# Tuning a nanobody against an OLD protein-like TOPRIM domain

The nanobody covers a mostly helical surface where exposed hydrophobic side chains sit among charged ones. That surface belongs to an OLD protein-like TOPRIM domain-containing protein from Actinomycetes, and the sequence here may be just one domain of it.

Target: MDAGPEVVAAAAARIPAGTRTAVLVEGDSDEAAVTIVAARRGRDLRAEGVAVVPMGGITNLGHFLRLLDPGLTRTGLYDVGEEHVVAGALARTGLGAGLTRDGLARLGFFACVEDLEGELIRRLGVPAVERIIDAEGEGRSLRTLRRQPAQRDWPDVRILRRFIGTRARRKLRYAALLAGALDPDLLPDPLDALLAHLHPTRHGTTR

Starting nanobody: EVQLVESGGGLVQAGGSLRLSCVASGIIYGLLKVAWYRQPPGNERDWVATIEYHSTSYADSVKGRFTVSRDNAKNTLYLQMNSLEPEDTATYYCWDEIFDIWGQGTLVTVSS

A model of the two together, with the target as the first chain:
Amino acid sequence: MDAGPEVVAAAAARIPAGTRTAVLVEGDSDEAAVTIVAARRGRDLRAEGVAVVPMGGITNLGHFLRLLDPGLTRTGLYDVGEEHVVAGALARTGLGAGLTRDGLARLGFFACVEDLEGELIRRLGVPAVERIIDAEGEGRSLRTLRRQPAQRDWPDVRILRRFIGTRARRKLRYAALLAGALDPDLLPDPLDALLAHLHPTRHGTTR
Amino acid sequence: EVQLVESGGGLVQAGGSLRLSCVASGIIYGLLKVAWYRQPPGNERDWVATIEYHSTSYADSVKGRFTVSRDNAKNTLYLQMNSLEPEDTATYYCWDEIFDIWGQGTLVTVSS
Repeated sequence: MDAGPEVVAAAAARIPAGTRTAVLVEGDSDEAAVTIVAARRGRDLRAEGVAVVPMGGITNLGHFLRLLDPGLTRTGLYDVGEEHVVAGALARTGLGAGLTRDGLARLGFFACVEDLEGELIRRLGVPAVERIIDAEGEGRSLRTLRRQPAQRDWPDVRILRRFIGTRARRKLRYAALLAGALDPDLLPDPLDALLAHLHPTRHGTTR
Repeated sequence: EVQLVESGGGLVQAGGSLRLSCVASGIIYGLLKVAWYRQPPGNERDWVATIEYHSTSYADSVKGRFTVSRDNAKNTLYLQMNSLEPEDTATYYCWDEIFDIWGQGTLVTVSS
């Protein structure tokens, strides 16, 4: 039932020596998206002492907060529907009760609305995402899903989120493709806020 | 569409070296989760080496002899193979985990 300590141990073993900040994310698709948008901004998170750490589910957050090296700064992304889980886990570390979304953001935890896929789809726009799906050879599958009676009246963004979410490998592939298609100057708000949180501006790079 | 093409295989004497390349097309953000596998004649495909973001790992049989690397400006994954042994004879494949695609393979034959 509770494999949380083993999950943290496995993830911790993959964190390189010298890391100062852990970006906690739910899963592999989030890890890929964060890594890609950072790269699109010319940032090498590893060189900045930052590791992106997939937790294998948001319910493991409490274990990560307790068991990761206390010297690591923690930050992360979460889906807005799971905000109460995130607030509860942070409160149990002594940060106070009743944390709001703004309070969580001040602690370095940023909400995706409804989830990361929704953020990516809305920023790119439905036609661009559909073109990407067509280019991957999956346009027919999308049209079949769209014609089902249950989905007939859904908004396009919801249909696209359902399509991407039907398989784990599809989630990872499209997270990478959508993140890679973003304008790096127009990132979704939670990703933009996360990257700003990771890059304090006390010292600029030369040139 | 994402495609992977391996090259650099060939015939080499034991103790020699080869450098394999895997060129990816259709990826604009770099190679993030990529690996080398090999299939010896008449056997199953075996894992060789992985790059996972910034971490590398190797099968015990190749540690110290093989080095995996990449050049994301060229979208190319490399495998430097030194101190080759006849047991390294295999078709070598690259794999991109994100897209779940394989290259067509490049044959390495190590003669004694």

All structures and binding effects below are computed, not measured. Numbering runs sequentially along each chain, with no antibody scheme.

At the start, CDR1 residues Tyr29 and Leu32 lie against target Ile36, and Leu32 also meets target Thr35. In CDR2, Tyr53 rests on target Glu31 and Thr35, and His54 on target Arg46. In CDR3, Ile98 contacts target Leu172, Phe99 contacts target Leu177, and Asp100 forms a salt bridge with target Arg169. This design is the first lead, and each mutant is built on the current lead.

## 1. F99L

Carrying F99L, the modelled complex appears about as stable as the starting one. Leucine keeps this CDR3 position against target Leu177, and binder Ile28 picks up a contact with target Gly180. An aromatic ring seems dispensable here, but with no clear gain, the lead is unchanged.

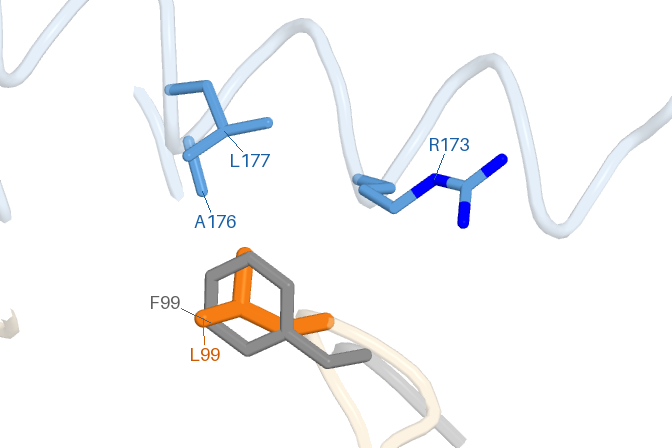
F99L beside target Arg173, Ala176 and Leu177, with the old side chain gray, the new one orange and target residues blue. Each close-up shows one of several predicted models, with close polar atoms joined by dashes; the text follows the consensus of the predictions, so the two can differ.

## 2. L32M/H54Q

When it comes to L32M/H54Q, predicted binding gets far worse. Leu32 normally sits on target Thr35 and Ile36, and His54 on target Arg46, but the mutant has no reliable docked structure to compare. Flexible methionine may fit the helix less well than branched leucine, although either mutation could be responsible. Both are dropped.

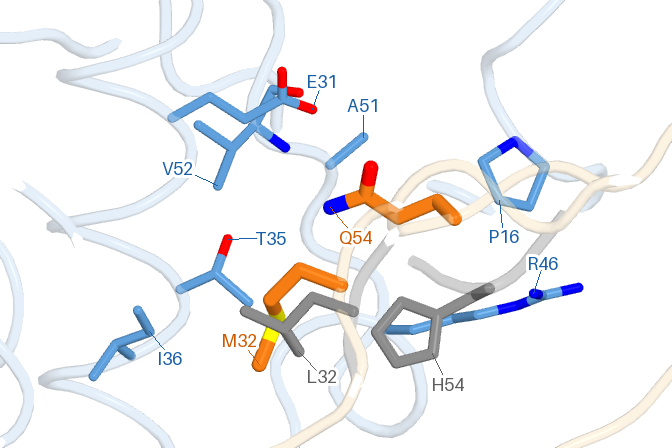
L32M and H54Q, with target residues including Thr35, Ile36 and Arg46.

## 3. E52W

For the E52W variant, the computed strength of binding shrinks sharply. Glu52 in CDR2 only grazes target Arg14, yet with tryptophan there the nanobody cannot be placed with confidence. The large ring may crowd the site, or losing a negative charge near arginine may hurt. The lead stands.

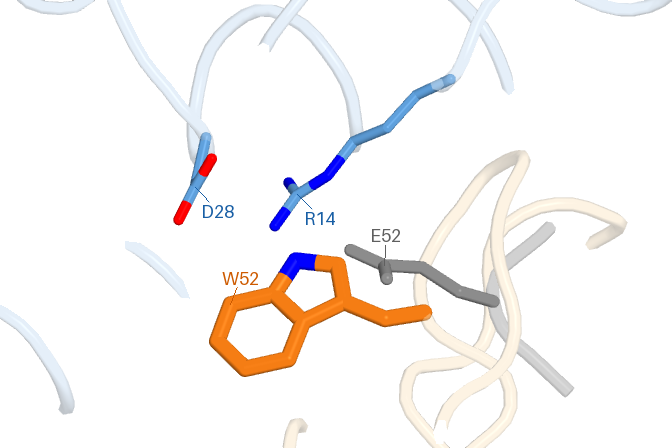
E52W with target Arg14 and Asp28.

## 4. E52D

What E52D does to predicted binding is strengthen it. Like glutamate, aspartate only brushes target Arg14, so the contacts do not explain the gain. Taken with the tryptophan result, it suggests that a compact acidic residue suits this spot. E52D becomes the current lead.

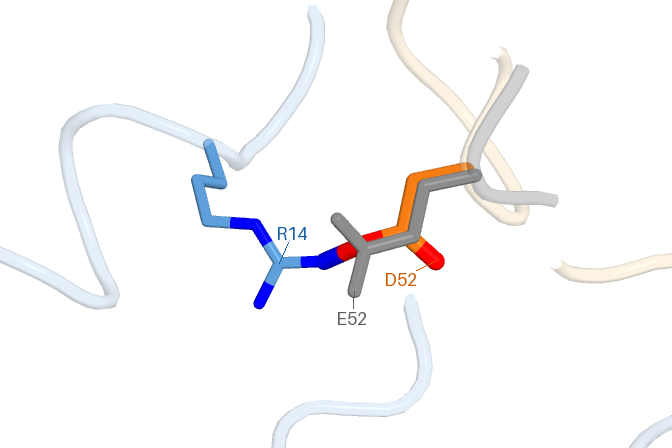
E52D next to target Arg14.

## 5. Y29I/L32I/Y53F

Given Y29I/L32I/Y53F, binding is expected to be greatly diminished. The original residues together cover target Glu31, Thr35 and Ile36, and no trustworthy complex emerges without them. The mutant loses a ring at 29, moves a branch point at 32 and loses a hydroxyl at 53. Any of these might spoil the fit to that helix, and none is kept.

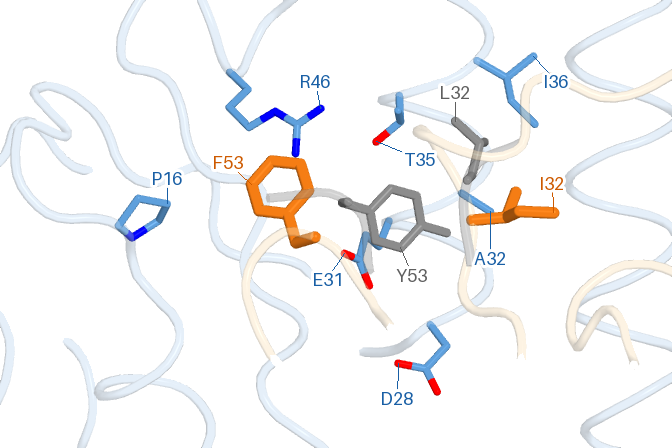
Y53F and L32I, with target residues including Glu31, Ala32, Thr35 and Ile36.

## 6. H54E/S55N

Mutant H54E/S55N shows enhanced predicted binding. In the current lead, His54 touches target Pro16, Arg46 and Ala51. Glu54 gives up the alanine contact but adds a salt bridge to Arg46. Next door, Ser55 hardly reaches target Arg14, whereas the longer Asn55 lies against it and hydrogen-bonds to its backbone. Binder Tyr53 also gains a hydrogen bond to the backbone of target Ala32.

Better charge pairing and hydrogen bonding plausibly account for the improvement, though neither mutation is tested alone. Both join E52D in the lead.

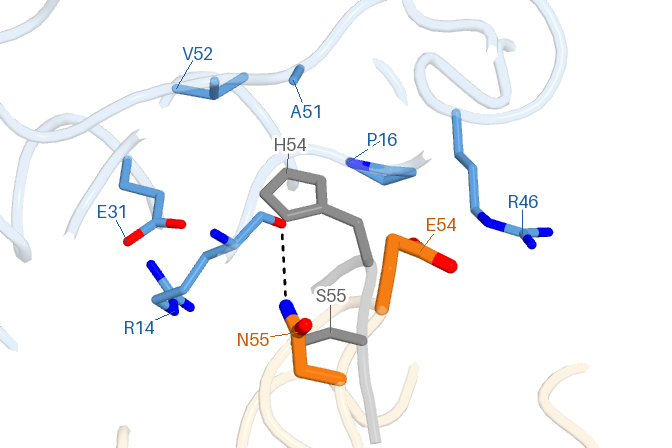
H54E and S55N, with target residues including Arg14, Pro16 and Arg46.

## 7. L32H/Y53D/D100I

Carrying L32H/Y53D/D100I, the modelled complex appears far less stable than the current lead. Its geometry is uncertain, so only the old contacts offer clues. His32 brings polarity to a position that meets target Ile36, Asp53 replaces a ring with a negative charge beside target Glu31, and Ile100 cannot form the salt bridge to target Arg169. Each is a plausible cost, and all are discarded.

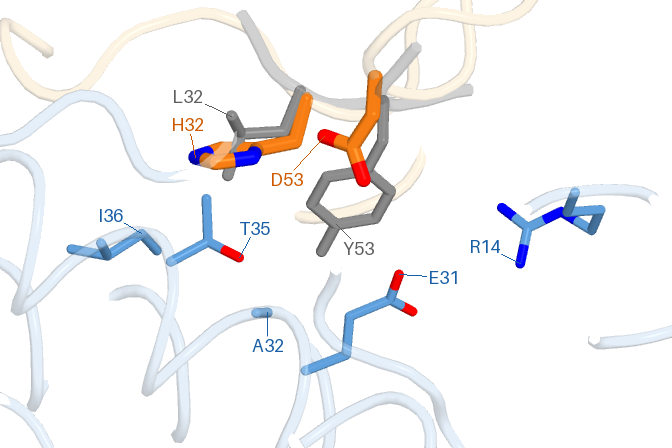
Y53D and L32H laid onto the earlier design's pose, near target Glu31, Ala32, Thr35 and Ile36.

## 8. I28F

Now, with I28F, predicted binding stays about where it was. Ile28 in CDR1 just skims target Gly180, and phenylalanine finds no lasting contact at all. The position seems to lie on the rim, where extra hydrophobic bulk buys nothing. The lead keeps isoleucine.

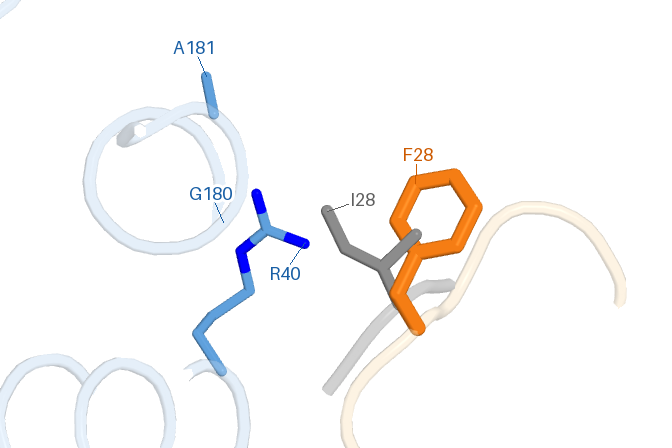
I28F with target Arg40, Gly180 and Ala181.

## 9. I28A/E97Y/F99L

For the I28A/E97Y/F99L variant, the predicted strength of binding grows. Tyr97 in CDR3 retains the backbone hydrogen bond that Glu97 makes to target Arg169 and adds packing against target Leu172. Leu99 holds on to target Leu177 but loses phenylalanine's contact with target Arg173. Position 28 remains marginal, now brushing target Arg40 instead of Gly180.

A ring covering an exposed leucine is an attractive explanation, especially as F99L alone was neutral in the starting design. Still, nothing isolates E97Y from I28A. All three mutations enter the current lead.

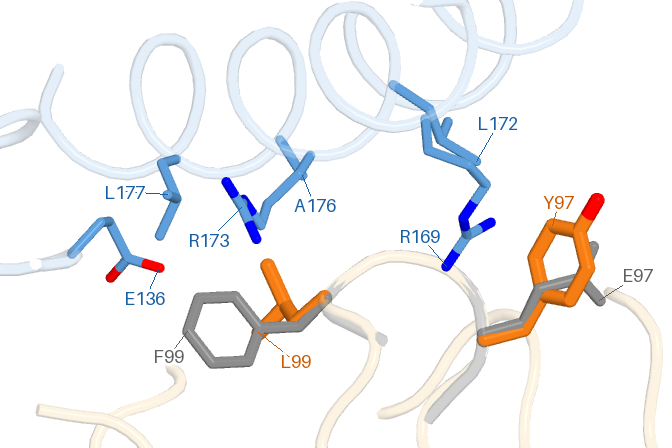
F99L and E97Y, with target residues including Arg169, Leu172, Arg173 and Leu177.

## 10. Y29E/L32I

What Y29E/L32I does to computed binding is weaken it drastically. In the lead, Tyr29 lies over target Ile36 and Gly180, and Leu32 over target Thr35 and Ile36. The mutant settles into no convincing arrangement. Glutamate is probably a poor partner for that nonpolar patch, and isoleucine's different branching may add to the trouble. Neither is carried forward.

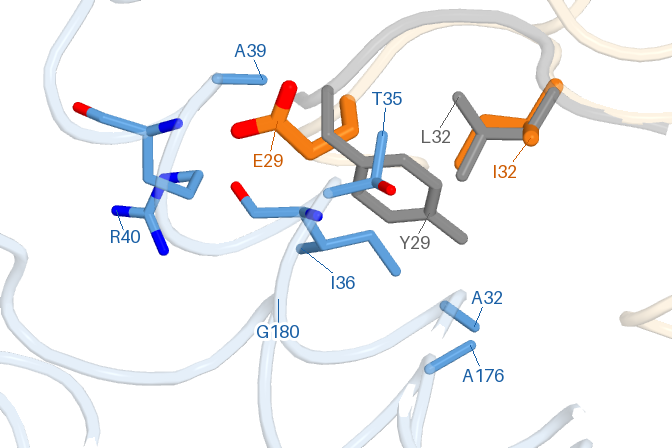
Y29E and L32I laid onto the earlier design's pose, near target Thr35, Ile36 and Gly180.

## 11. A28Y/Y97G/L99K

Given A28Y/Y97G/L99K, expected binding is much diminished, and the lead stays. The new contacts cannot be assigned reliably. Glycine removes the ring that covers target Leu172 and may loosen CDR3, while lysine brings a charge to the position facing target Leu177. These look likelier causes than tyrosine at peripheral position 28, but the effects cannot be separated.

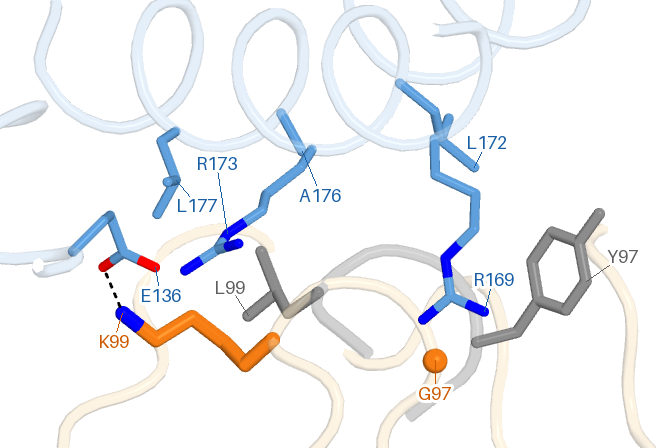
L99K and Y97G, with target residues including Arg169, Leu172 and Leu177.

## 12. Y97K

Mutant Y97K has diminished predicted binding. Lysine makes no persistent contact, so both the packing on target Leu172 and the backbone hydrogen bond to target Arg169 disappear. Over in CDR2, Asn55 also loses its hold on target Arg14.

This single mutation shows that the side chain at 97 matters in the model. Lysine may be repelled by Arg169, and the distant loss suggests that the whole nanobody shifts. Tyr97 stays.

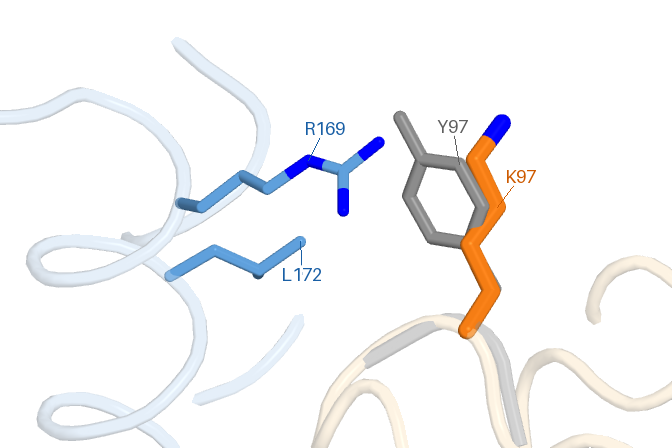
Y97K with target Arg169 and Leu172.

## 13. Y29L/Y97E/L99K

Carrying Y29L/Y97E/L99K, the computed complex appears far less stable than the current lead, with no dependable binding mode. It gives up the rings that meet target Ile36 and Gly180 from CDR1 and target Leu172 from CDR3, and it again puts lysine at the position facing target Leu177. Earlier leads dock with Glu97, so that reversion alone seems unlikely to explain so large a loss. The mutant is set aside.

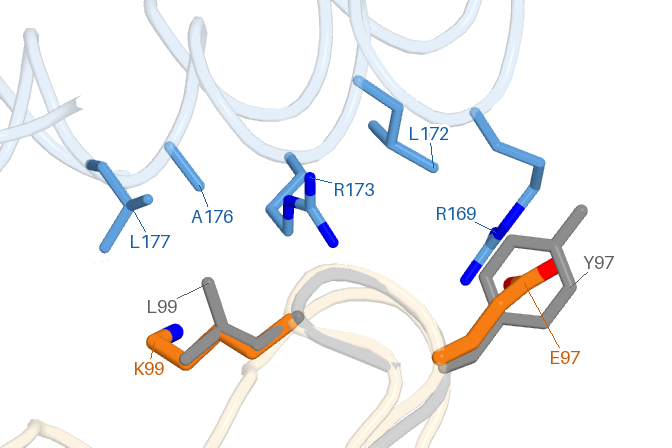
L99K and Y97E laid onto the earlier design's pose, near target Arg169, Leu172 and Leu177.

## 14. Y29F/E54F

When it comes to Y29F/E54F, predicted binding gets worse. Phe29 keeps target Ile36 and trades Gly180 for Ala176 and Leu177. Phe54 contacts target Pro16, Arg46 and Ala51 and makes a backbone hydrogen bond to Arg46, but the salt bridge is gone. Elsewhere, binder Tyr97 gains a hydrogen bond to target Asp28, while binder Asn55 stops packing against target Arg14.

The new contacts may simply fail to repay the lost charge pair, although the missing hydroxyl at 29 could also matter. The lead is retained.

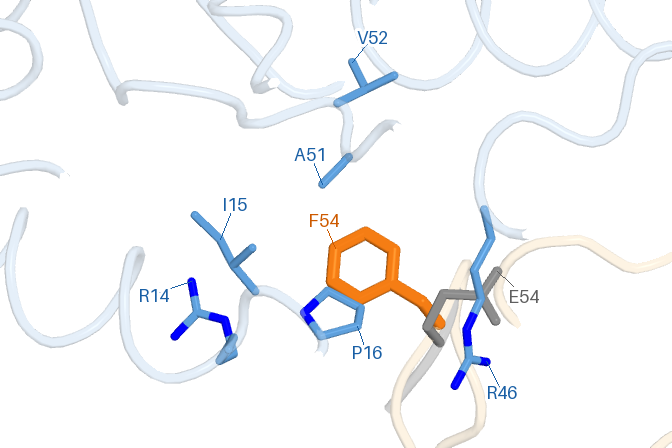
E54F, with target residues including Arg14, Pro16, Arg46 and Ala51.

## 15. L99P

For the L99P variant, the modelled strength of binding shrinks severely. Leu99 rests on target Leu177, whereas the proline mutant has no well-defined docking position. Proline restricts the backbone and lacks an amide hydrogen, so it probably distorts a loop that accepts either leucine or phenylalanine. Leu99 stays.

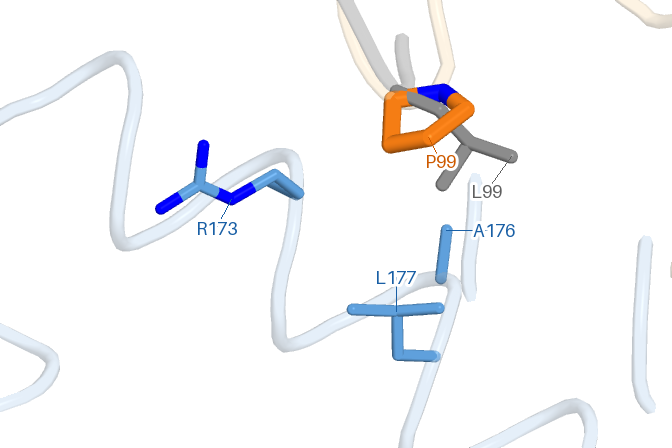
L99P laid onto the earlier design's pose, with target Arg173, Ala176 and Leu177.

## What this target wants from a binder

The best design is mutant 9, which carries I28A/E52D/H54E/S55N/E97Y/F99L and is predicted to bind far better than the start.

Final nanobody: EVQLVESGGGLVQAGGSLRLSCVASGIAYGLLKVAWYRQPPGNERDWVATIDYENTSYADSVKGRFTVSRDNAKNTLYLQMNSLEPEDTATYYCWDYILDIWGQGTLVTVSS

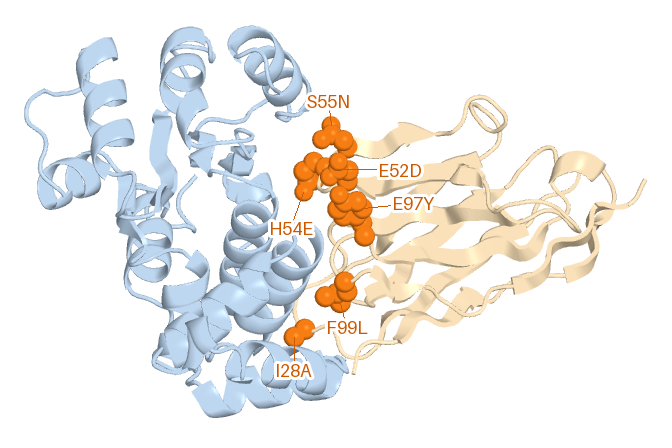
The whole final complex, with the target pale blue, the binder pale orange and side chains that differ from the start as orange spheres.

The predictions favor acidic and polar CDR2 residues facing the target's arginines. Glu54 pairs with target Arg46, Asn55 hydrogen-bonds to the backbone of target Arg14, and in the final model Asp52 also forms a salt bridge with Arg14.

On the helices, they favor aromatic and aliphatic packing. Binder Tyr29, Leu32 and Tyr53 cover the stretch from target Glu31 to Ile36. Every mutant that alters them fares worse, though none tests one of them alone. In CDR3, Tyr97 and Ile98 cover target Leu172, and leucine or phenylalanine at 99 serves target Leu177. Binder position 28 appears tolerant.

The changes to avoid, on these predictions, are tryptophan at binder position 52, lysine at 97 and proline at 99. With less certainty, because they occur only in combinations, so are charged residues at 29, 53 or 99 and giving up the acid at 54.